User: Which surface of this HEPN domain protein from Methanobrevibacter does the nanobody cover?

Target: MGFDWNKFYDVGIFLLDYSDKEEYQRSGIGRLYYACFGESRLYYEKAFLSVLPSKDSHSILIATLENSIYEEEQELGEYLHKLRNSRNRADYGVKLKRYDVNNSRNNAKLILKLLDEFYRNPVRPI

Starting nanobody: QVQLQESGGGLVQAGGSLRLSCAASGSSLNLKHVGWYRQAPGKQREFVAISVSGAEGYAGSVKGRFTISRDNAKNTVYLQMNSLEPEDTAVYYCNVRNKGRRYWGQGTQVTVSA

Computed backbone of the complex, before any changes:
């Protein structure tokens, strides 16, 4: 059993709630994204029976999910894509937008909820 | 609108090779996300390979044997399939994403005999 990426979700929420200062908001978004990326990668490896490449793993994960034949995986990929865009702005952008913070909370929660549902009710046929 | 046409399928003996082609046509083509999928009889369509702006991902069962590539000047995607096994028998579909929409070809049959 490896690192529990859900612990990064808890850290992310804590940072967003602790302070409205940009350094906490930007860092919080970063943790939310890595929580969701880590859990989505674990799902991908089991569902696609494949390991992500060491280069461009984020882009490959998102694109593969977005292009899935299963609508549930497409939805996961789309939300992960939106969250990655918010993380990119939080990491590299000159200005952090209020909707990036709000959307990051909502998208991260939804992504982890979707993944939990996928484990309980598999998307792919048995 | 994008139209995809696969070709290059056929019958090959185990250990052999095939090269599939997928020609894309249509207006305003910008093919950043291209991929190959396959569907064996009685199974669901499954992921084979994807190319995203030059990065490549492969299903574990084909890694090291299959190579995705593309020629942007010809709007064509390729799948080089080496060391073919009977388990690779399937209809192979190309897939592209253009301006937020996904397009599928009609497929090309690959049959690998023992």
């Amino acid at each position: 059993m490896g690192f529990d990426w859900n612990k990064f979700y808890d850290v992310g929420i804590f940072l967003l709630d602790y302070s409205d200062k940009e350094e906490y908001q930007r860092s919080g978004i970063g943790r939310l994204y890595y929580a969701c990326f880590g859990e989505s990668r674990l799902y991908y490896e089991k569902a696609f029976l494949s390991v992500l490449p060491s280069k461009d793993s984020h882009s490959i994960l998102i694109a593969t999910l977005e292009n899935s034949i299963y609508e549930e995986e497409q939805e996961l990929g789309e939300y992960l894509h939106k969250l990655r865009n918010s993380r990119n702005r939080a990491d590299y952008g000159v200005k952090l937008k209020r909707y990036d913070v709000n959307n990051s909370r909502n998208n991260a929660k939804l992504i982890l909820k979707l993944l939990d549902e996928f484990y309980r009710n598999p998307v792919r046929p048995i | 609108q994008v139209q995809l046409q696969e070709s290059g399928g056929g019958l090959v003996q185990a250990g052999g090779s095939l090269r599939l082609s997928c020609a894309a046509s249509g207006s305003s083509l910008n093919l950043k996300h291209v991929g190959w999928y396959r569907q064996a009889p009685g199974k669901q369509r499954e992921f084979v390979a994807i190319s995203v702006s030059g990065a490549e991902g492969y299903a574990g069962s084909v890694k090291g044997r299959f190579t995705i590539s593309r020629d942007n000047a010809k709007n064509t995607v390729y799948l080089q399939m080496n060391s073919l096994e009977p388990e690779d028998t399937a209809v192979y579909y190309c897939n592209v994403r253009n301006k937020g929409r996904r397009y599928w070809g009609q497929g090309t049959q690959v049959t690998v005999s023992a």

Reply: It covers the target's helix carrying Ile60, Ala63, Thr64, Glu66 and Asn67, plus neighbors such as Phe48, Ser50 and Ile69, using CDR and framework residues alike. Numbering is sequential along each chain, not an antibody scheme. The structures and binding effects here may be believable, but all are computed, not measured.

User: What does Ile50Tyr do to the nanobody?

Reply: Ile50, in CDR2, rests against the target's Ile60 and Ala63. Tyrosine is expected to reduce affinity sharply. No reliable binding arrangement emerges, probably because the ring is too bulky to fit against the helix.

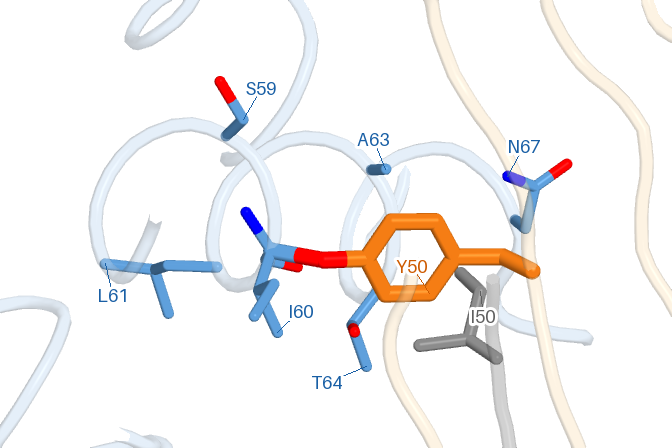
Ile50Tyr near Ile60, Ala63 and Thr64, with the old side chain gray, the new one orange and target residues blue. These views use one predicted model apiece and draw its polar contacts as dashes; some don't hold up in repeat predictions, and the text doesn't count them.

User: And Arg102Asp?

Reply: Arg102, in CDR3, hydrogen-bonds to the target's Gln74 and the backbone of Glu66 and Ser68, and lies against Asn67. A large drop in affinity is expected, and the binder's placement becomes uncertain. Aspartate is short, cannot donate those bonds, and may be repelled by Glu66.

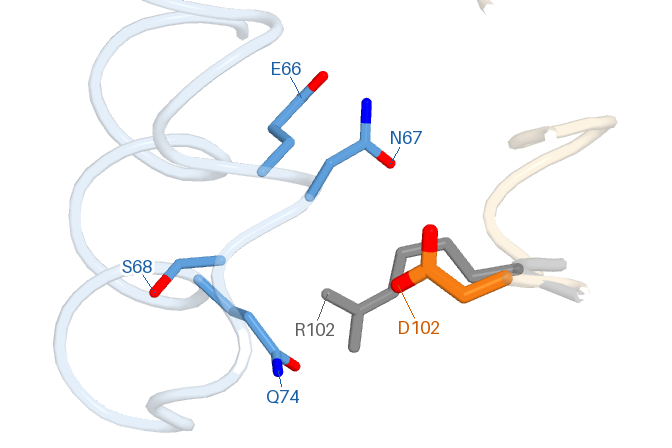
Arg102Asp, overlaid on the baseline pose, near the target's Glu66, Asn67, Ser68 and Gln74.

User: What about Ser53Gly + Arg101Thr?

Reply: Neither Ser53 in CDR2 nor Arg101 in CDR3 touches the target consistently. The pair is expected to leave affinity about the same, so the baseline stays. The replacements make no lasting contact either.

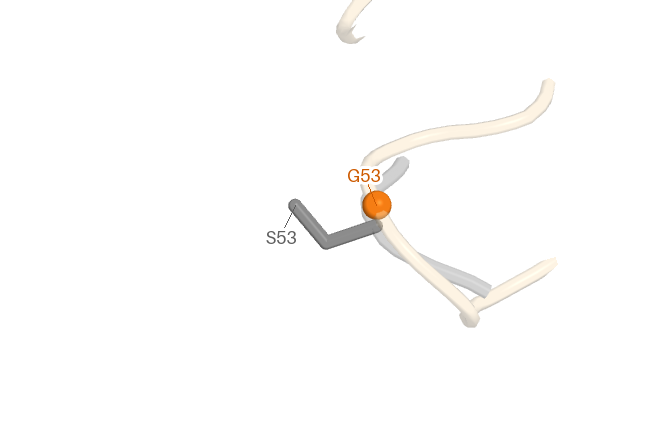
Ser53Gly, with no target residue close enough to draw.

User: How does Ile50Asp + Arg102Lys fare?

Reply: This replaces both the hydrophobic contact with the target's Ile60 and Ala63 and the arginine that bonds around Glu66. The design is expected to reduce affinity greatly, and has no trustworthy pose. Burying a charge at position 50 is a plausible cost, though the changes are not separated here.

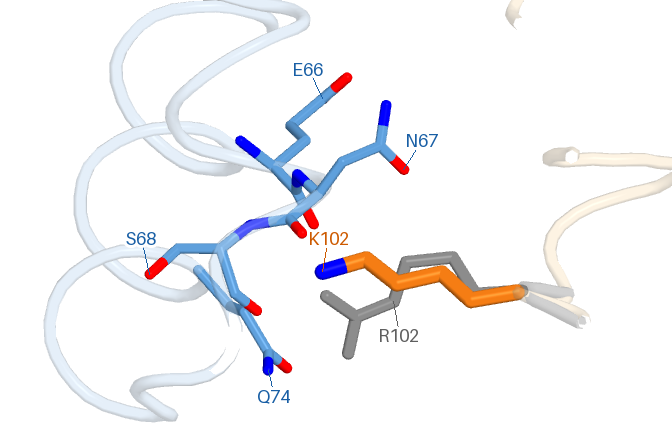
Arg102Lys, overlaid on the baseline pose, near the target's Glu66, Asn67, Ser68 and Gln74.

User: And Ala59Gln + Arg102Ser?

Reply: Ala59, in CDR2, only grazes the target's Ser50, while Arg102 reaches Glu66, Asn67, Ser68 and Gln74. Affinity is expected to fall steeply, with no dependable pose. Serine may be too short to replace arginine, but the larger glutamine could also interfere.

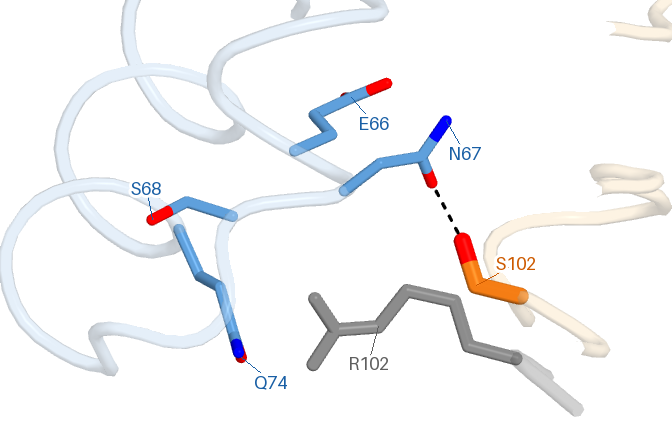
Arg102Ser near the target's Glu66, Asn67, Ser68 and Gln74.

User: What does Arg101Thr do alone?

Reply: Arg101 has no regular partner on the target. Essentially no change in affinity is expected. Threonine also stays clear of it, suggesting that this charge contributes little.

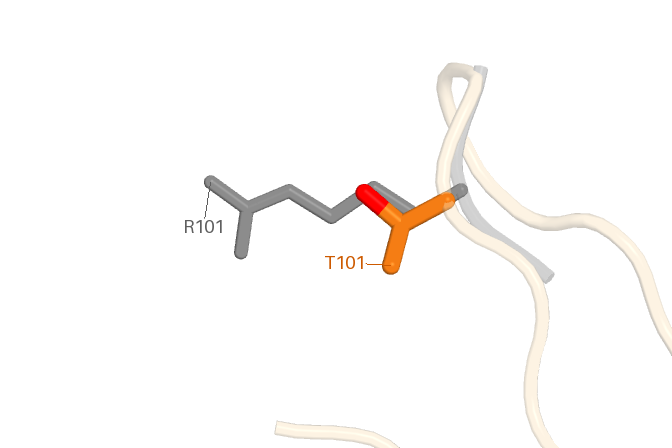
Arg101Thr, with no target residue within drawing range.

User: What about Val52Ile?

Reply: Val52, in CDR2, nestles against the target's Ile60 and Ala63. Adding a single carbon is expected to reduce affinity severely. The complex cannot be modelled with confidence, which suggests a snug site with no spare room.

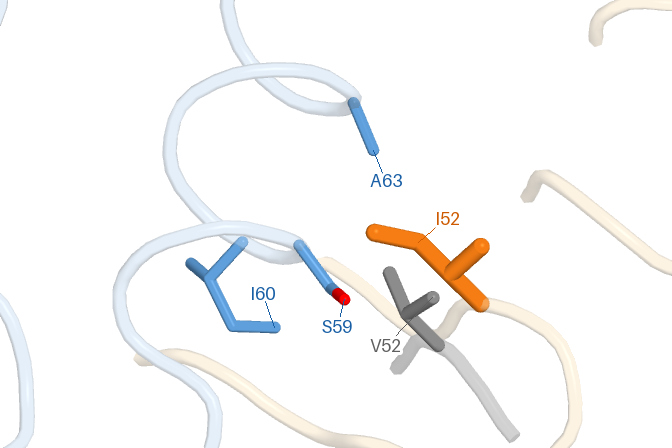
Val52Ile beside the target's Ser59, Ile60 and Ala63.

User: And Ala55Asn + Arg102Lys?

Reply: Ala55, in CDR2, sits against the target's Asp56 and Ile60, and Arg102 supplies the bonds around Glu66. Together the changes are expected to reduce affinity heavily, leaving no settled pose. Asparagine may crowd a close contact, although lysine's share is unresolved.

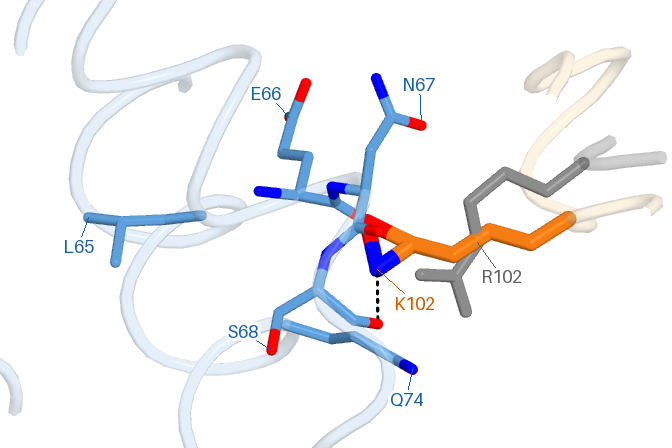
Arg102Lys near the target's Glu66, Asn67, Ser68 and Gln74.

User: How about Glu56Ala?

Reply: The binder's Glu56, in CDR2, brushes the target's Pro53 and Ile60. Alanine is expected to enhance affinity, and this design becomes the baseline. The same light contacts remain, so they do not explain the gain. Removing a negative charge near hydrophobic residues and the target's Asp56 may help.

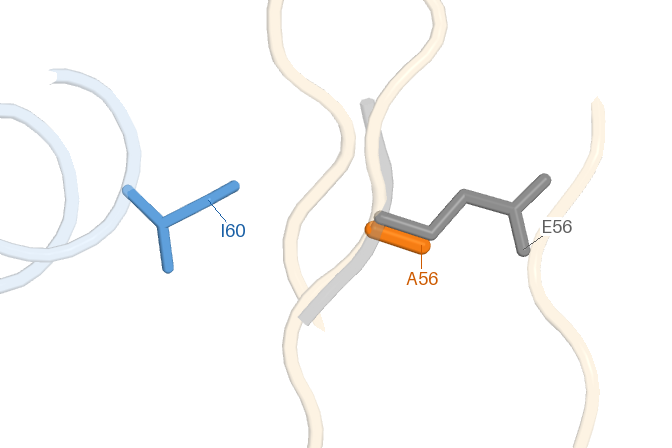
Glu56Ala beside the target's Ile60.

User: What happens with Arg97Tyr on that baseline?

Reply: Arg97, in CDR3, leans on the target's Glu66 and hydrogen-bonds to its backbone. Affinity is expected to hold roughly steady, so arginine stays. Tyrosine still leans on Glu66, and makes a hydrogen bond to Glu78 and a backbone-mediated one with Asn67, apparently an even trade.

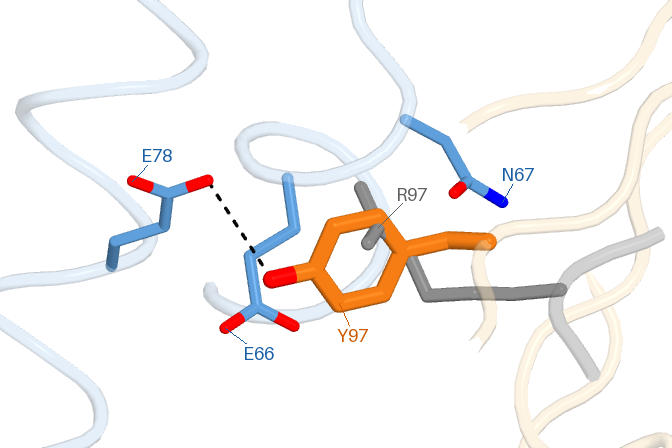
Arg97Tyr among the target's Glu66, Asn67 and Glu78.

User: And His33Asn + Arg102Lys?

Reply: His33, in CDR1, touches the target's Ala63. In this baseline, Arg102 lies against Asn67 and bonds to the Ser68 backbone. The combination is expected to enhance affinity, and both changes carry forward.

Asn33 fits against the target's Ala63 and Asn67 and hydrogen-bonds to Glu66, Asn67 and the Ala63 backbone, while Lys102 keeps arginine's contacts. The binder's Asn95 gains a bond to Asn67, and its Gln44 loses one to Tyr70. The new polar network is the likely benefit, though Asn33 is not tested alone. Lysine is evidently tolerated here, which points suspicion at Ile50Asp and Ala55Asn in the earlier pairs.

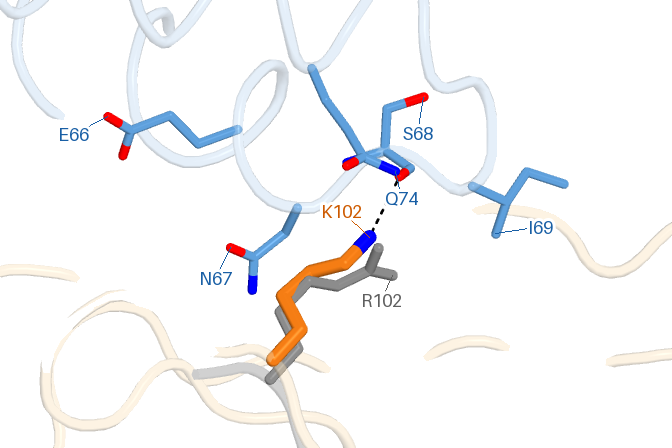
Arg102Lys near the target's Glu66, Asn67, Ser68, Ile69 and Gln74.

User: What about Gly57Ala + Lys102Asp?

Reply: Gly57, in CDR2, skims the target's Ile60, and Lys102 contacts Asn67 and the Ser68 backbone. A major loss of affinity is expected, with no convincing pose. That matches the earlier result for aspartate alone at 102, so little can be concluded about Ala57.

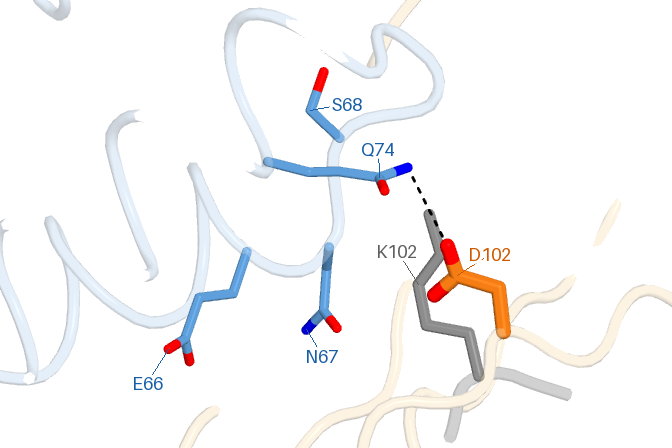
Lys102Asp near the target's Glu66, Asn67, Ser68 and Gln74.

User: How does Asn33Phe + Val52Tyr do?

Reply: Asn33 bonds to the target's Ala63, Glu66 and Asn67, and Val52 now fits against Ser59, Ile60 and Ala63. The two rings are expected to reduce affinity substantially. Phe33 retains only a nonbonded contact with Asn67, and Tyr52 loses Ile60. The binder's Arg45 also leaves Ile69, while its Ile50 and Asn95 lose interactions with Asn67. Added bulk probably displaces the binder, on top of the missing hydrogen bonds.

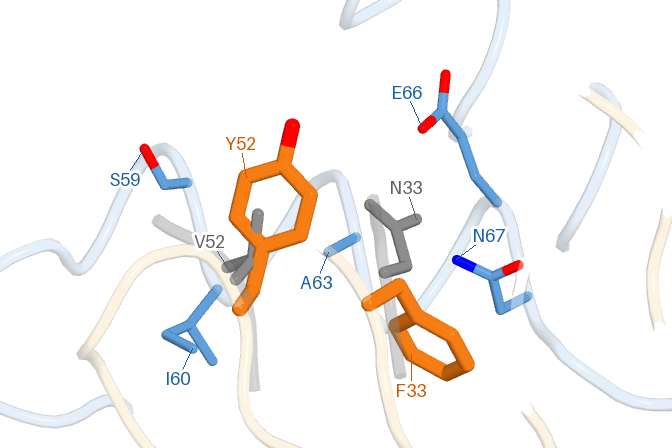
Asn33Phe + Val52Tyr along the target's Ser59, Ile60, Ala63, Glu66 and Asn67.

User: And Val52Ser + Tyr58Gln?

Reply: Val52 covers the target's Ser59, Ile60 and Ala63, while Tyr58, also in CDR2, bonds through its backbone to Ser50. This design is expected to reduce affinity. Gln58 keeps that bond, but Ser52 only just reaches Ser59 and Ala63. The binder's Asn33 loses Asn67 and its bond to Ala63, although its Gln44 and Gly60 gain bonds to Tyr70 and Ser50, respectively. Serine may underfill the site, but the second change prevents firm blame.

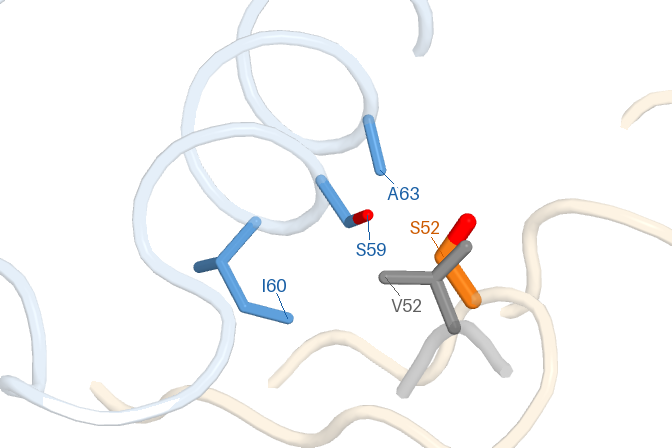
Val52Ser beside the target's Ser59, Ile60 and Ala63.

User: What about Val52Gln alone?

Reply: It replaces the same compact contact with the target's Ser59, Ile60 and Ala63. Expected affinity drops markedly. Glutamine touches only Ala63, and the binder loses the bonds from Asn33 to Ala63 and from Asn95 to Asn67. A longer, polar side chain seems to disturb the fit farther along the helix.

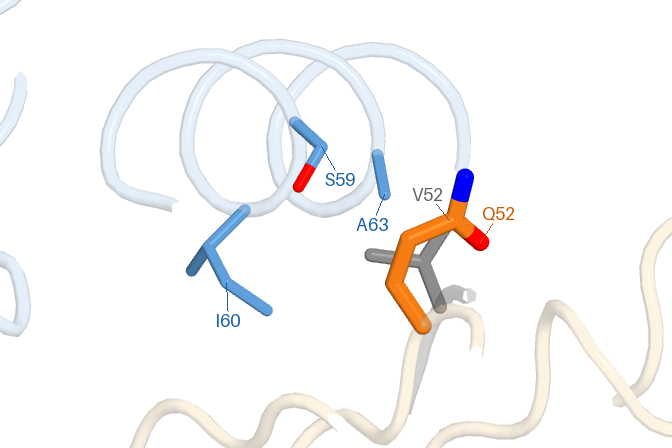
Val52Gln beside the target's Ser59, Ile60 and Ala63.

User: And Ala55Ile?

Reply: Ala55 puts its methyl group against the target's Asp56 and Ile60. Isoleucine is expected to reduce affinity drastically, and no credible pose is found. Taken with the asparagine design, this suggests that size is the problem, whether the side chain is polar or hydrophobic.

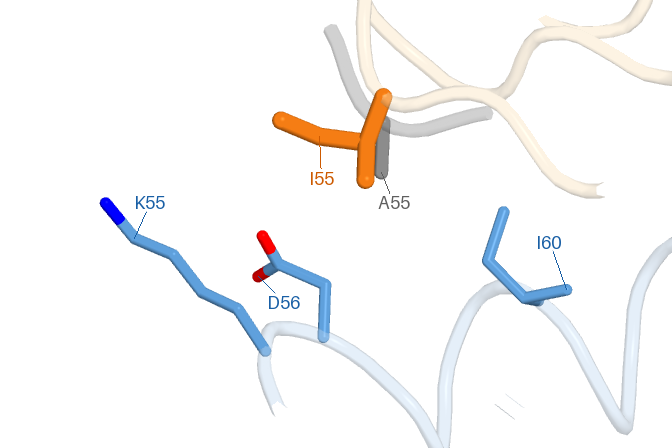
Ala55Ile near the target's Lys55, Asp56 and Ile60.

User: What does Lys102Leu do?

Reply: Lys102 lies along the target's Asn67 and bonds to the Ser68 backbone. The change is expected to enhance affinity and joins the baseline. Leucine keeps the Asn67 contact without the bond. The binder's Asn33 also loses its bond to Ala63, and Val52 its contact with Ile60, so the contacts do not account for the gain. Perhaps covering Asn67 matters most, which leucine can do without the cost of partly burying a charge.

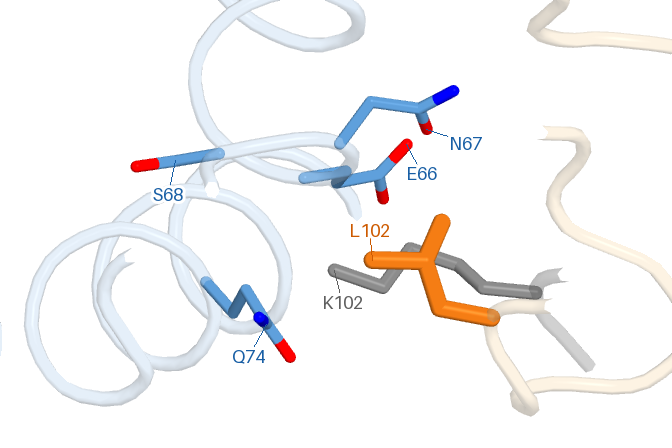
Lys102Leu near the target's Glu66, Asn67, Ser68 and Gln74.

User: And Asn95Tyr + Arg97Ser?

Reply: Asn95, in CDR3, hydrogen-bonds to the side chain and backbone of the target's Asn67. Arg97 bonds to the Glu66 backbone and here forms a salt bridge with Glu78. Replacing both is expected to reduce affinity by a wide margin. Tyr95 touches Asn67 without bonding, and Ser97 hardly reaches it. The binder's Asn33 loses interactions with Ala63, Glu66 and Asn67, though its Gly60 gains a backbone bond with Leu49. Dismantling the polar network is the likely cause, with neither change isolated.

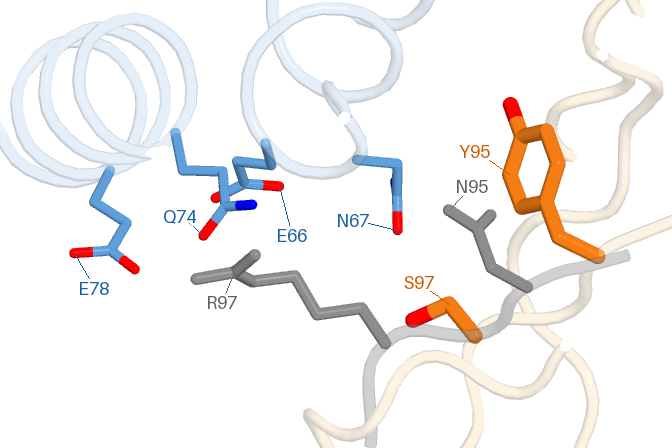
Asn95Tyr + Arg97Ser near the target's Glu66, Asn67, Gln74 and Glu78.

User: Which design comes out best overall?

Reply: The one with His33Asn + Glu56Ala + Arg102Leu. Its modelled interface is confident, and it is expected to enhance affinity greatly over the start.

Final nanobody: QVQLQESGGGLVQAGGSLRLSCAASGSSLNLKNVGWYRQAPGKQREFVAISVSGAAGYAGSVKGRFTISRDNAKNTVYLQMNSLEPEDTAVYYCNVRNKGRLYWGQGTQVTVSA

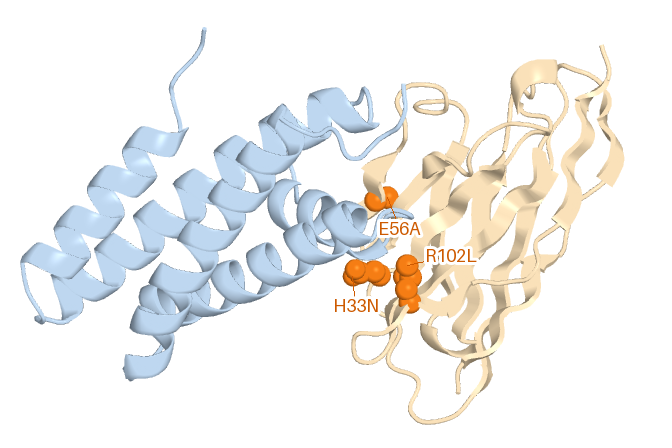
The final complex, with the target pale blue, the binder pale orange and the changed side chains as orange spheres.

User: So what does this target want from a binder?

Reply: The predictions favor compact hydrophobic side chains along the target's helix from Ser59 to Thr64: the binder's Ile50, Val52 and Ala55, with alanine preferred to glutamate at 56. Around the target's Glu66 and Asn67, they favor small hydrogen-bonding amides at binder positions 33 and 95, a long polar residue such as arginine or tyrosine at 97, and leucine at 102.

The binder's unchanged framework completes the modelled interface: Phe47 meets the target's Phe48 and Thr64, while Tyr37, Arg45 and Trp104 surround Ile69. Binder positions 53 and 101 appear tolerant. The predictions argue against extra bulk at 50, 52 or 55, polar replacements at 50 or 52, aspartate at 102 and, less certainly, aromatic rings at 33 or 95.